Researcher: The target is Mini-ribonuclease 3 from Oscillospiraceae.

Target sequence: MNLENNNPKLISPLTLAFVGDGVYDLLVRKYLVNHHDLHVGELNKMKVKFVNCKSQAEFAKMLMPILTEEELSIYKRGRNASPKCTPKHGTVGDYHSATGFEALFGFLYLKGETDRIETLFNKIVESREITE

Starting binder: GIEELLRELIKIVIKVYREVKESGNEEAMKEFIDLLRDFVFAYNFNIKEFKKSEDKEEGEKLLKKFLRVMIDEFEEFLEAFRKAEKKKKQ

Predicted structure:
């Protein structure tokens, strides 16, 4: 059990990604519900555009220059921890980068960095609004 | 400066392309092209953020950091590619 304000960098990167998958998914769901009056089927279609491996890989690269050294290290640990299975859709690189992306959000969540998570997520939202 | 980082980036990208192409490894070429696409997306966003920045010194610092990140990622790709190709020959 981690104590308050403990740095969870000792948690395995795949476990961090396990947490981050849920954290990021919830951020996307909350954003979509707050900004769209749509049926759940349409909300799910929109969510996929944020949570697929290709998009997460792009978001990871987009965020890299604003990551701290610790955050970048967590991302790279997650990216490098993935098994060498080739996904049926997309590239191995996208899958690995998406795992690192999720590890980053899991790390920040377990560390209690709510404001930092919001800052990073707002950049992701901005990137999608610019391309509209 | 930025021009020097751009020159270094171009050099590493071309170097990776040449080595992957000469190997005939189609899967590695697919992975390289996809990495390029990710960074084209990331570049387009970060250059727009730089142009919007009221603090030009901070914006330039971030753009330089981004270019260094790109260079490092392609260097890491090349190292991993070379290791994998060496293992195949053994």
């Amino acid at each position: 059990m981690n104590l308050e304000n403990n740095n969870p960098k000792l948690i395995s990167p795949l476990t961090l990604a396990f947490v981050g998958d849920g954290v990021y998914d919830l951020l996307v769901r909350k954003y979509l519900v707050n900004h769209h009056d749509l049926h759940v089927g349409e909300l799910n279609k929109m969510k996929v555009k944020f949570v697929n491996c290709k998009s997460q890989a792009e978001f990871a690269k987009m965020l890299m220059p604003i990551l701290t050294e610790e955050e970048l290290s967590i991302y790279k640990r997650g990216r490098n921890a993935s098994p060498k299975c080739t996904p049926k859709h997309g590239t191995v690189g996208d899958y690995h980068s998406a795992t690192g992306f999720e590890a980053l959000f899991g790390f920040l969540y377990l560390k209690g960095e709510t404001d930092r998570i919001e800052t990073l997520f707002n950049k992701i939202v901005e990137s999608r609004e610019i391309t509209e | 400066g930025i021009e020097e980082l751009l020159r270094e980036l171009i050099k590493i990208v071309i170097k990776v392309y040449r080595e992957v192409k000469e190997s005939g490894n189609e899967e590695a070429m697919k992975e390289f092209i996809d990495l390029l696409r990710d960074f084209v997306f990331a570049y387009n966003f970060n250059i727009k953020e730089f142009k919007k920045s009221e603090d030009k010194e901070e914006g330039e610092k971030l753009l330089k950091k981004f270019l260094r990140v790109m260079i490092d990622e392609f260097e890491e790709f090349l190292e991993a590619f070379r290791k994998a190709e060496k293992k195949k020959k053994q």

Modeller: All structures and changes in binding here are computed, and none is confirmed by measurement.

Researcher: What does Glu31Lys/Asp34Asn/Lys65Glu do to the binder? Glu31 hydrogen-bonds to the target's Val92 and Gly93 backbone, Asp34 pairs with target Lys54, and Lys65 bonds to the backbone of target Pro65 and Leu67.

Modeller: It scores far below the starting design, which remains our reference. No reliable binding pose emerges. The charge reversals may disrupt backbone bonding, but their effects can't be separated.

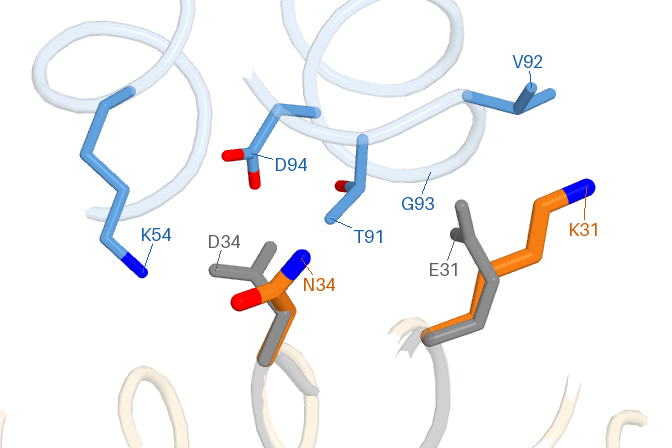
Glu31Lys and Asp34Asn overlaid on the earlier pose near Lys54 and Thr91, with old side chains gray, new ones orange and target residues blue. Throughout, dashed lines are the polar contacts of just the one model drawn; some don't hold up in repeat predictions, and the text doesn't count them.

Researcher: And Leu62Ile, in helix 3? The leucine only grazes target Pro65 and Ile66.

Modeller: Predicted affinity rises, making this the reference. Isoleucine packs against both, probably because branching nearer the backbone suits this nonpolar patch.

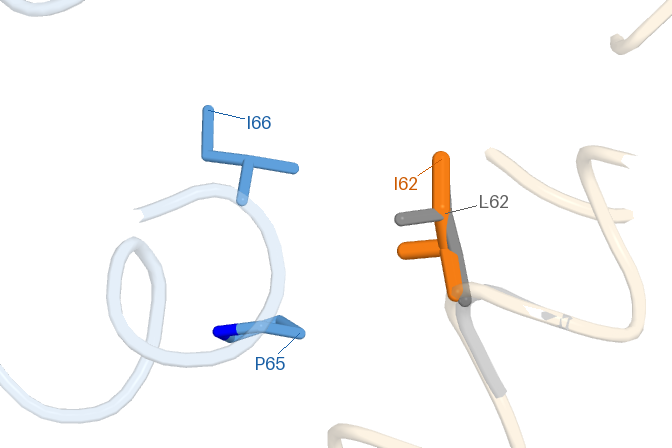
Leu62Ile beside target Pro65 and Ile66.

Researcher: What about Phe41Tyr, in helix 2? The ring lies against target Glu58, Phe59 and Met62.

Modeller: The ranking holds level, so Phe41 stays. Tyrosine hydrogen-bonds to target Ser127 and reaches Thr131 but leaves Met62, apparently an even trade.

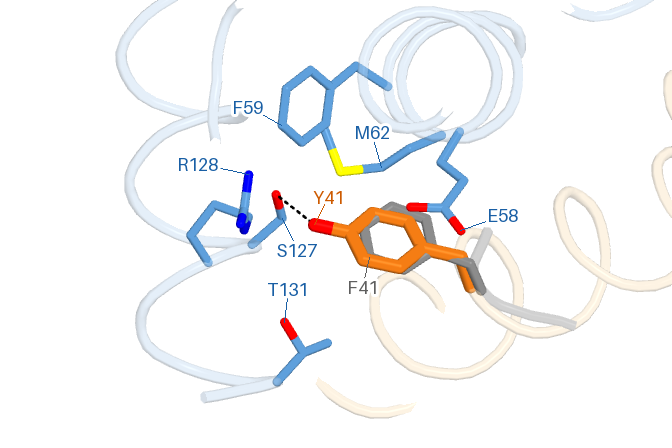
Phe41Tyr among target Glu58, Phe59, Met62 and Ser127.

Researcher: Suppose it comes within Asp38Thr/Phe41Tyr/Phe66Tyr? Asp38 forms salt bridges with target Lys54 and Lys61, and Phe66 rests on target Pro65.

Modeller: That ranks lower. Thr38 loses the bridges, Tyr66 still meets the proline, and binder Asn46 loses its bond to the target's Met62 backbone. Tyr41 alone is neutral, so the other substitutions or the combination probably carry the cost.

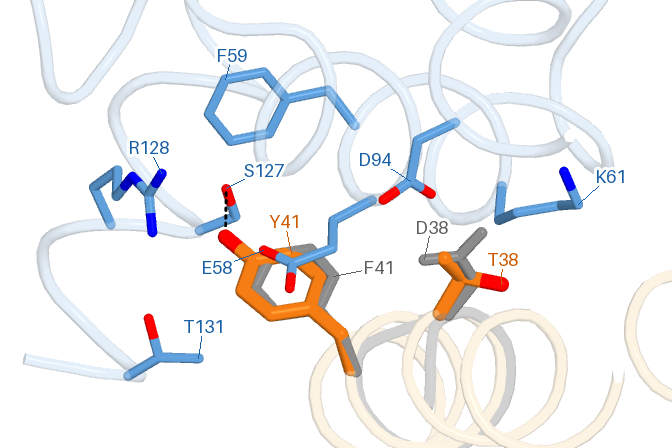
Asp38Thr and Phe41Tyr near target Glu58, Lys61 and Ser127.

Researcher: How does Glu73Tyr fare? This helix 3 glutamate touches target Met64 and pairs with Arg79.

Modeller: It scores below the reference. Tyrosine hydrogen-bonds to target Lys61, Tyr75 and Arg79, yet these bonds seem a poor replacement for negative charge on a basic surface.

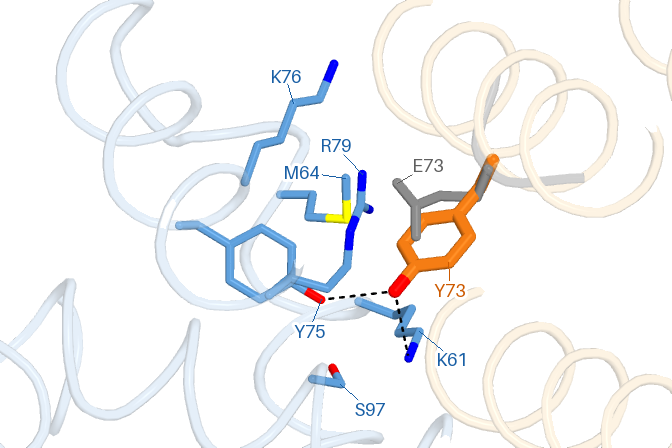
Glu73Tyr near target Lys61, Met64, Tyr75 and Arg79.

Researcher: And Lys65Arg? The lysine sits against target Pro65 and bonds to the Leu67 backbone.

Modeller: It ranks higher and becomes the reference. Arginine bonds to the backbone of both residues and adds a salt bridge to target Glu69. Its broad guanidinium group likely serves several acceptors at once. Binder Lys52 also pairs with target Glu126.

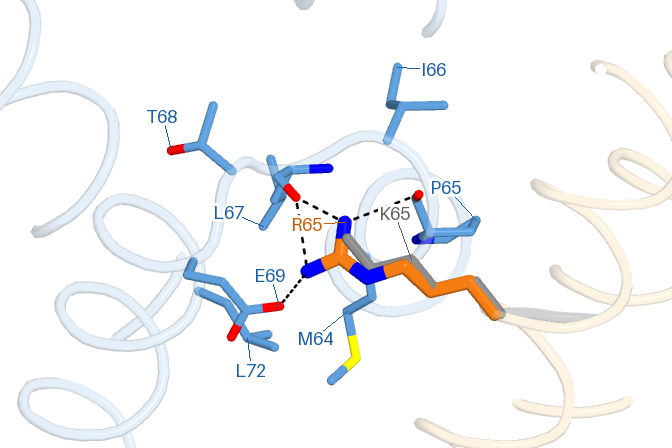
Lys65Arg with target Pro65, Leu67 and Glu69.

Researcher: What about Asp38Ser? The aspartate pairs with target Lys61 but lies near the acidic Glu58 and Asp94.

Modeller: Predicted affinity is essentially unchanged, and Asp38 stays. Serine still touches target Glu58 and Lys61. Losing attraction and repulsion together may cancel out.

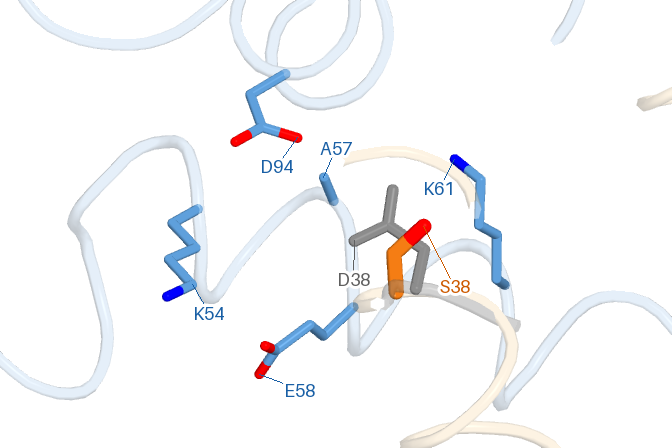
Asp38Ser near target Glu58, Lys61 and Asp94.

Researcher: Take Leu35Lys/Ala42Thr/Val69Tyr. Leu35 brushes target Lys61, Ala42 nestles against Lys61 and Met62, and Val69 contacts Met64.

Modeller: The design ranks far lower, with no dependable pose. Larger side chains may crowd the close packing, and Lys35 could repel target Lys61, but no single cause is isolated.

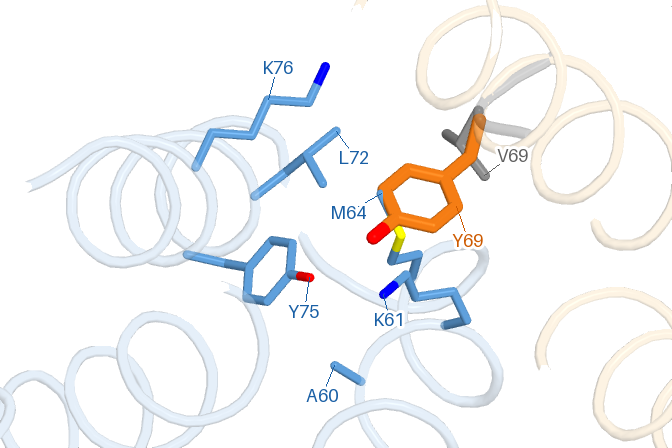
Val69Tyr overlaid on the earlier pose near target Lys61, Met64 and Leu72.

Researcher: And Glu73Lys, replacing the partner of target Arg79?

Modeller: Predicted affinity falls sharply, and the binder has no convincing placement. Lysine would face target Lys76 and Arg79, so repulsion is plausible. Together with the tyrosine result, this suggests the position needs an acid.

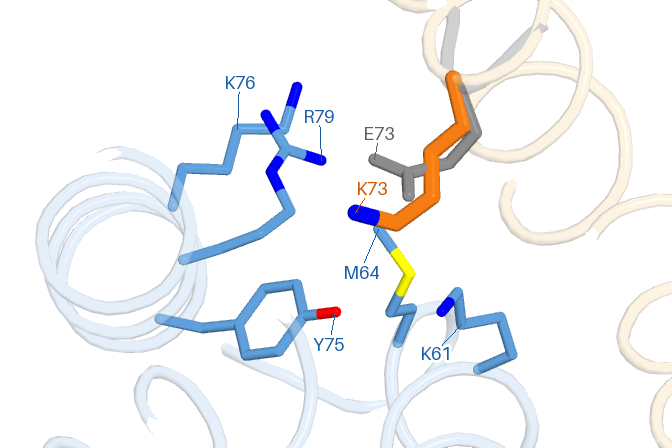
Glu73Lys overlaid on the earlier pose near target Lys76 and Arg79.

Researcher: What happens with Glu31Phe/Leu35Phe/Phe66Leu? Glu31 binds the target's Thr91 to Gly93 stretch, Leu35 skims Lys61, and Phe66 meets Pro65.

Modeller: It scores far below the reference. Phe35 packs against target Lys61 and Leu66 keeps the proline contact, but Phe31 finds no lasting partner, and binder Lys30 and Asp34 lose their packing on Thr91. Losing that polar attachment may matter most, though it isn't tested alone.

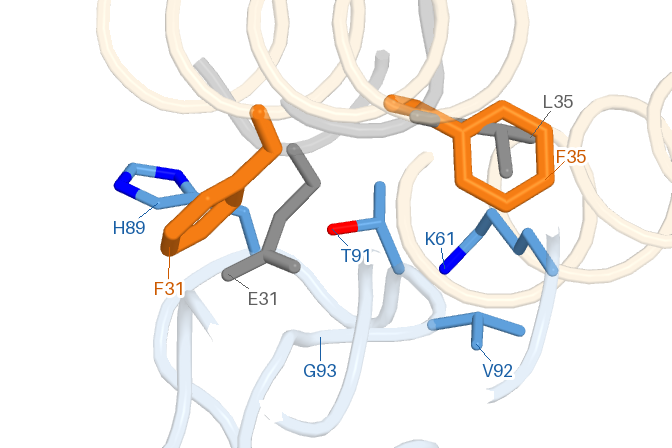
Glu31Phe and Leu35Phe near target Lys61, Thr91, Val92 and Gly93.

Researcher: How about Phe41Tyr/Asn46Val/Glu49Arg? Phe41 contacts target Phe59 and Met62, Asn46 bonds to the Met62 backbone, and Glu49 pairs with Lys123.

Modeller: This ranks much lower. Tyr41 again reaches target Ser127, Val46 disengages, and Arg49 pairs with Glu126 while sitting near the positive Lys123. Since Tyr41 is tolerated alone, the lost backbone bond and reversed charge are the likelier causes.

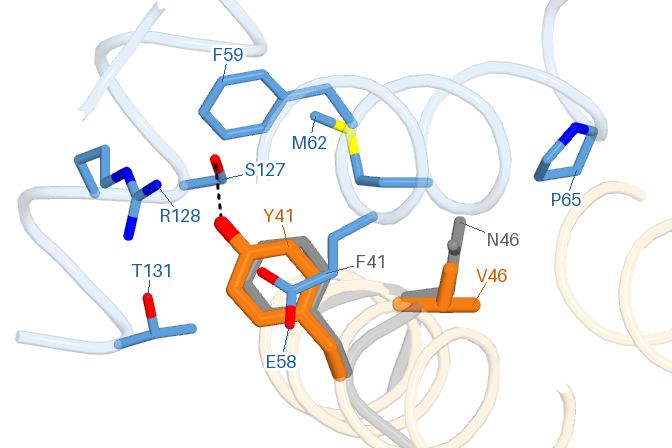
Phe41Tyr and Asn46Val near target Phe59, Met62 and Ser127.

Researcher: And Lys30Ser? The lysine leans on target Thr91.

Modeller: It scores about level, so the reference stands. Serine hardly reaches the threonine, while binder Arg37 gains a bridge to target Glu58. The lysine's packing seems dispensable.

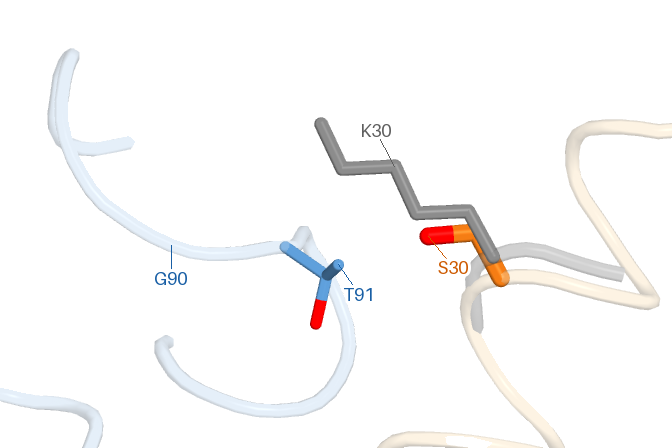
Lys30Ser beside target Gly90 and Thr91.

Researcher: What of Glu76Asn, where the binder's glutamate pairs with target Lys76 and Arg79?

Modeller: The ranking barely moves, and Glu76 stays. Asparagine loses both bridges and only skims Arg79. Binder Glu73 may supply the charge that matters here.

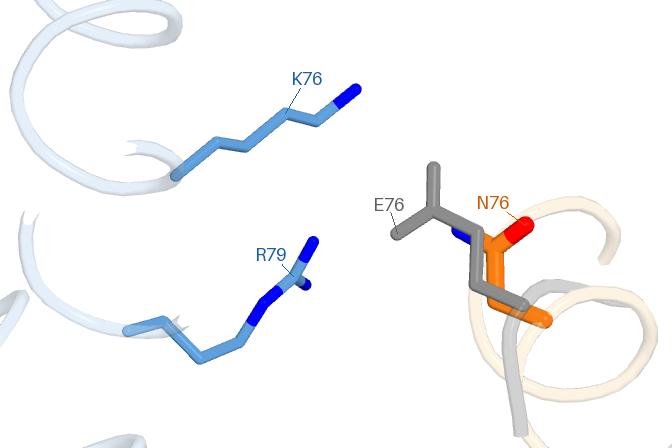
Glu76Asn facing target Lys76 and Arg79.

Researcher: And Asp34Tyr? The aspartate pairs with target Lys54 and hydrogen-bonds to Thr91, close to Asp94.

Modeller: Predicted affinity falls steeply. Tyrosine retains only packing on Thr91, and binder Arg65 loses its bond to the target's Pro65 backbone. The bulky ring may shift how the binder sits.

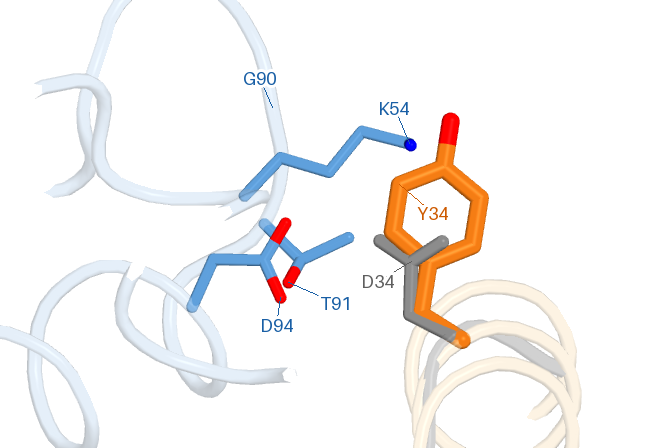
Asp34Tyr near target Lys54, Thr91 and Asp94.

Researcher: What about Lys48Asp? The lysine makes marginal contact with target Ile130.

Modeller: It ranks lower. Aspartate has no stable target contact, and binder Lys52 loses its bridge to target Glu126. Added negative charge near that glutamate may be unfavorable, but the contacts explain little.

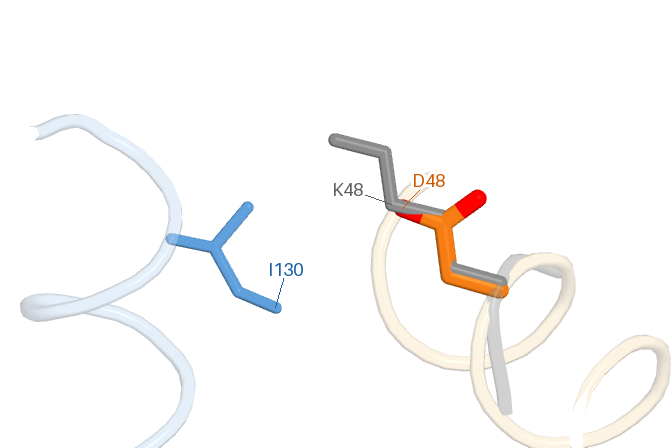
Lys48Asp near target Ile130.

Researcher: Consider Lys30Leu/Glu31Asp/Asp34Ser. All three original residues touch target Thr91, with Glu31 also bonding to the Val92 and Gly93 backbone and Asp34 pairing with Lys54.

Modeller: It scores above the reference and replaces it. Asp31 hydrogen-bonds to target Thr91 and the Gly93 backbone, while Leu30 and Ser34 make only light contact. Binder Arg37 now bridges to target Glu58 and Asp94. Removing the acid at 34 may ease repulsion from Asp94 without tyrosine's bulk, though credit belongs to the set.

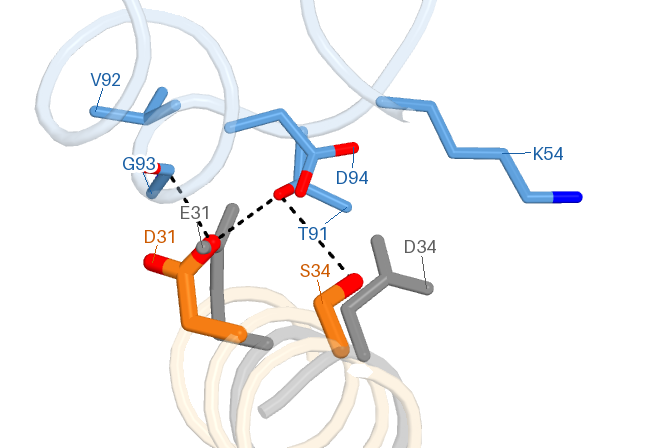
Glu31Asp and Asp34Ser near target Lys54, Thr91, Gly93 and Asp94.

Researcher: And Arg65Glu? The arginine engages target Glu69 and the backbone of Pro65 and Leu67.

Modeller: Predicted affinity falls, so Arg65 stays. Glutamate keeps only the proline packing, presumably because it can neither donate bonds to backbone carbonyls nor pair with another acid.

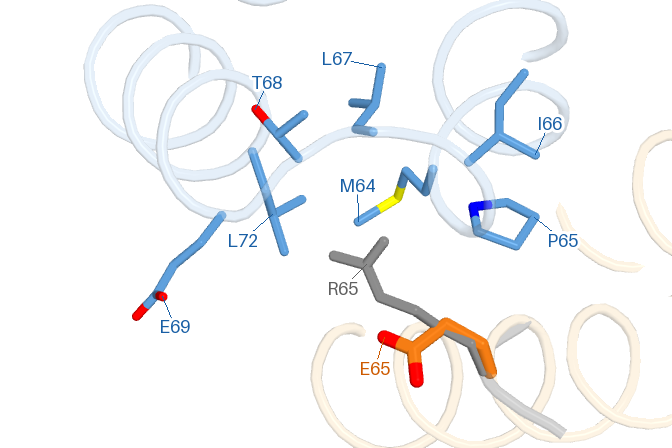
Arg65Glu with target Pro65, Leu67 and Glu69.

Researcher: Which design ranks highest overall?

Modeller: The one carrying Lys30Leu/Glu31Asp/Asp34Ser/Leu62Ile/Lys65Arg. It scores far above the start, with a confidently predicted interface.

Final binder: GIEELLRELIKIVIKVYREVKESGNEEAMLDFISLLRDFVFAYNFNIKEFKKSEDKEEGEKILKRFLRVMIDEFEEFLEAFRKAEKKKKQ

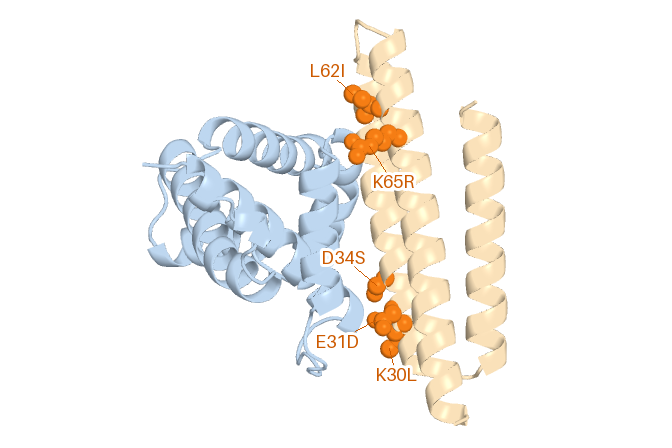
The final complex, with the target pale blue, the binder pale orange and side chains that differ from the start as orange spheres.

Researcher: So what does this target want from a binder?

Modeller: The predictions favor a nonpolar center with well-matched polar edges. Binder Phe41, Ala42 and Phe45 cover target Met62, while Ile62, Phe66 and Val69 cover Met64 and Pro65. Around them, the clearest preferences are arginine at 65, for the target's backbone and Glu69, and an acid at 73, for Arg79.

With evidence only from combined substitutions, they also favor a short acid at 31, a small residue at 34 and keeping Asn46 and Glu49. Binder positions 30, 38 and 76 each tolerate a smaller, neutral polar residue. They disfavor an aromatic ring at 34 or 73, lysine at 73, and acids at 48 or 65. Extra hydrogen bonds alone bring no predicted gain when they displace useful packing or charge pairing.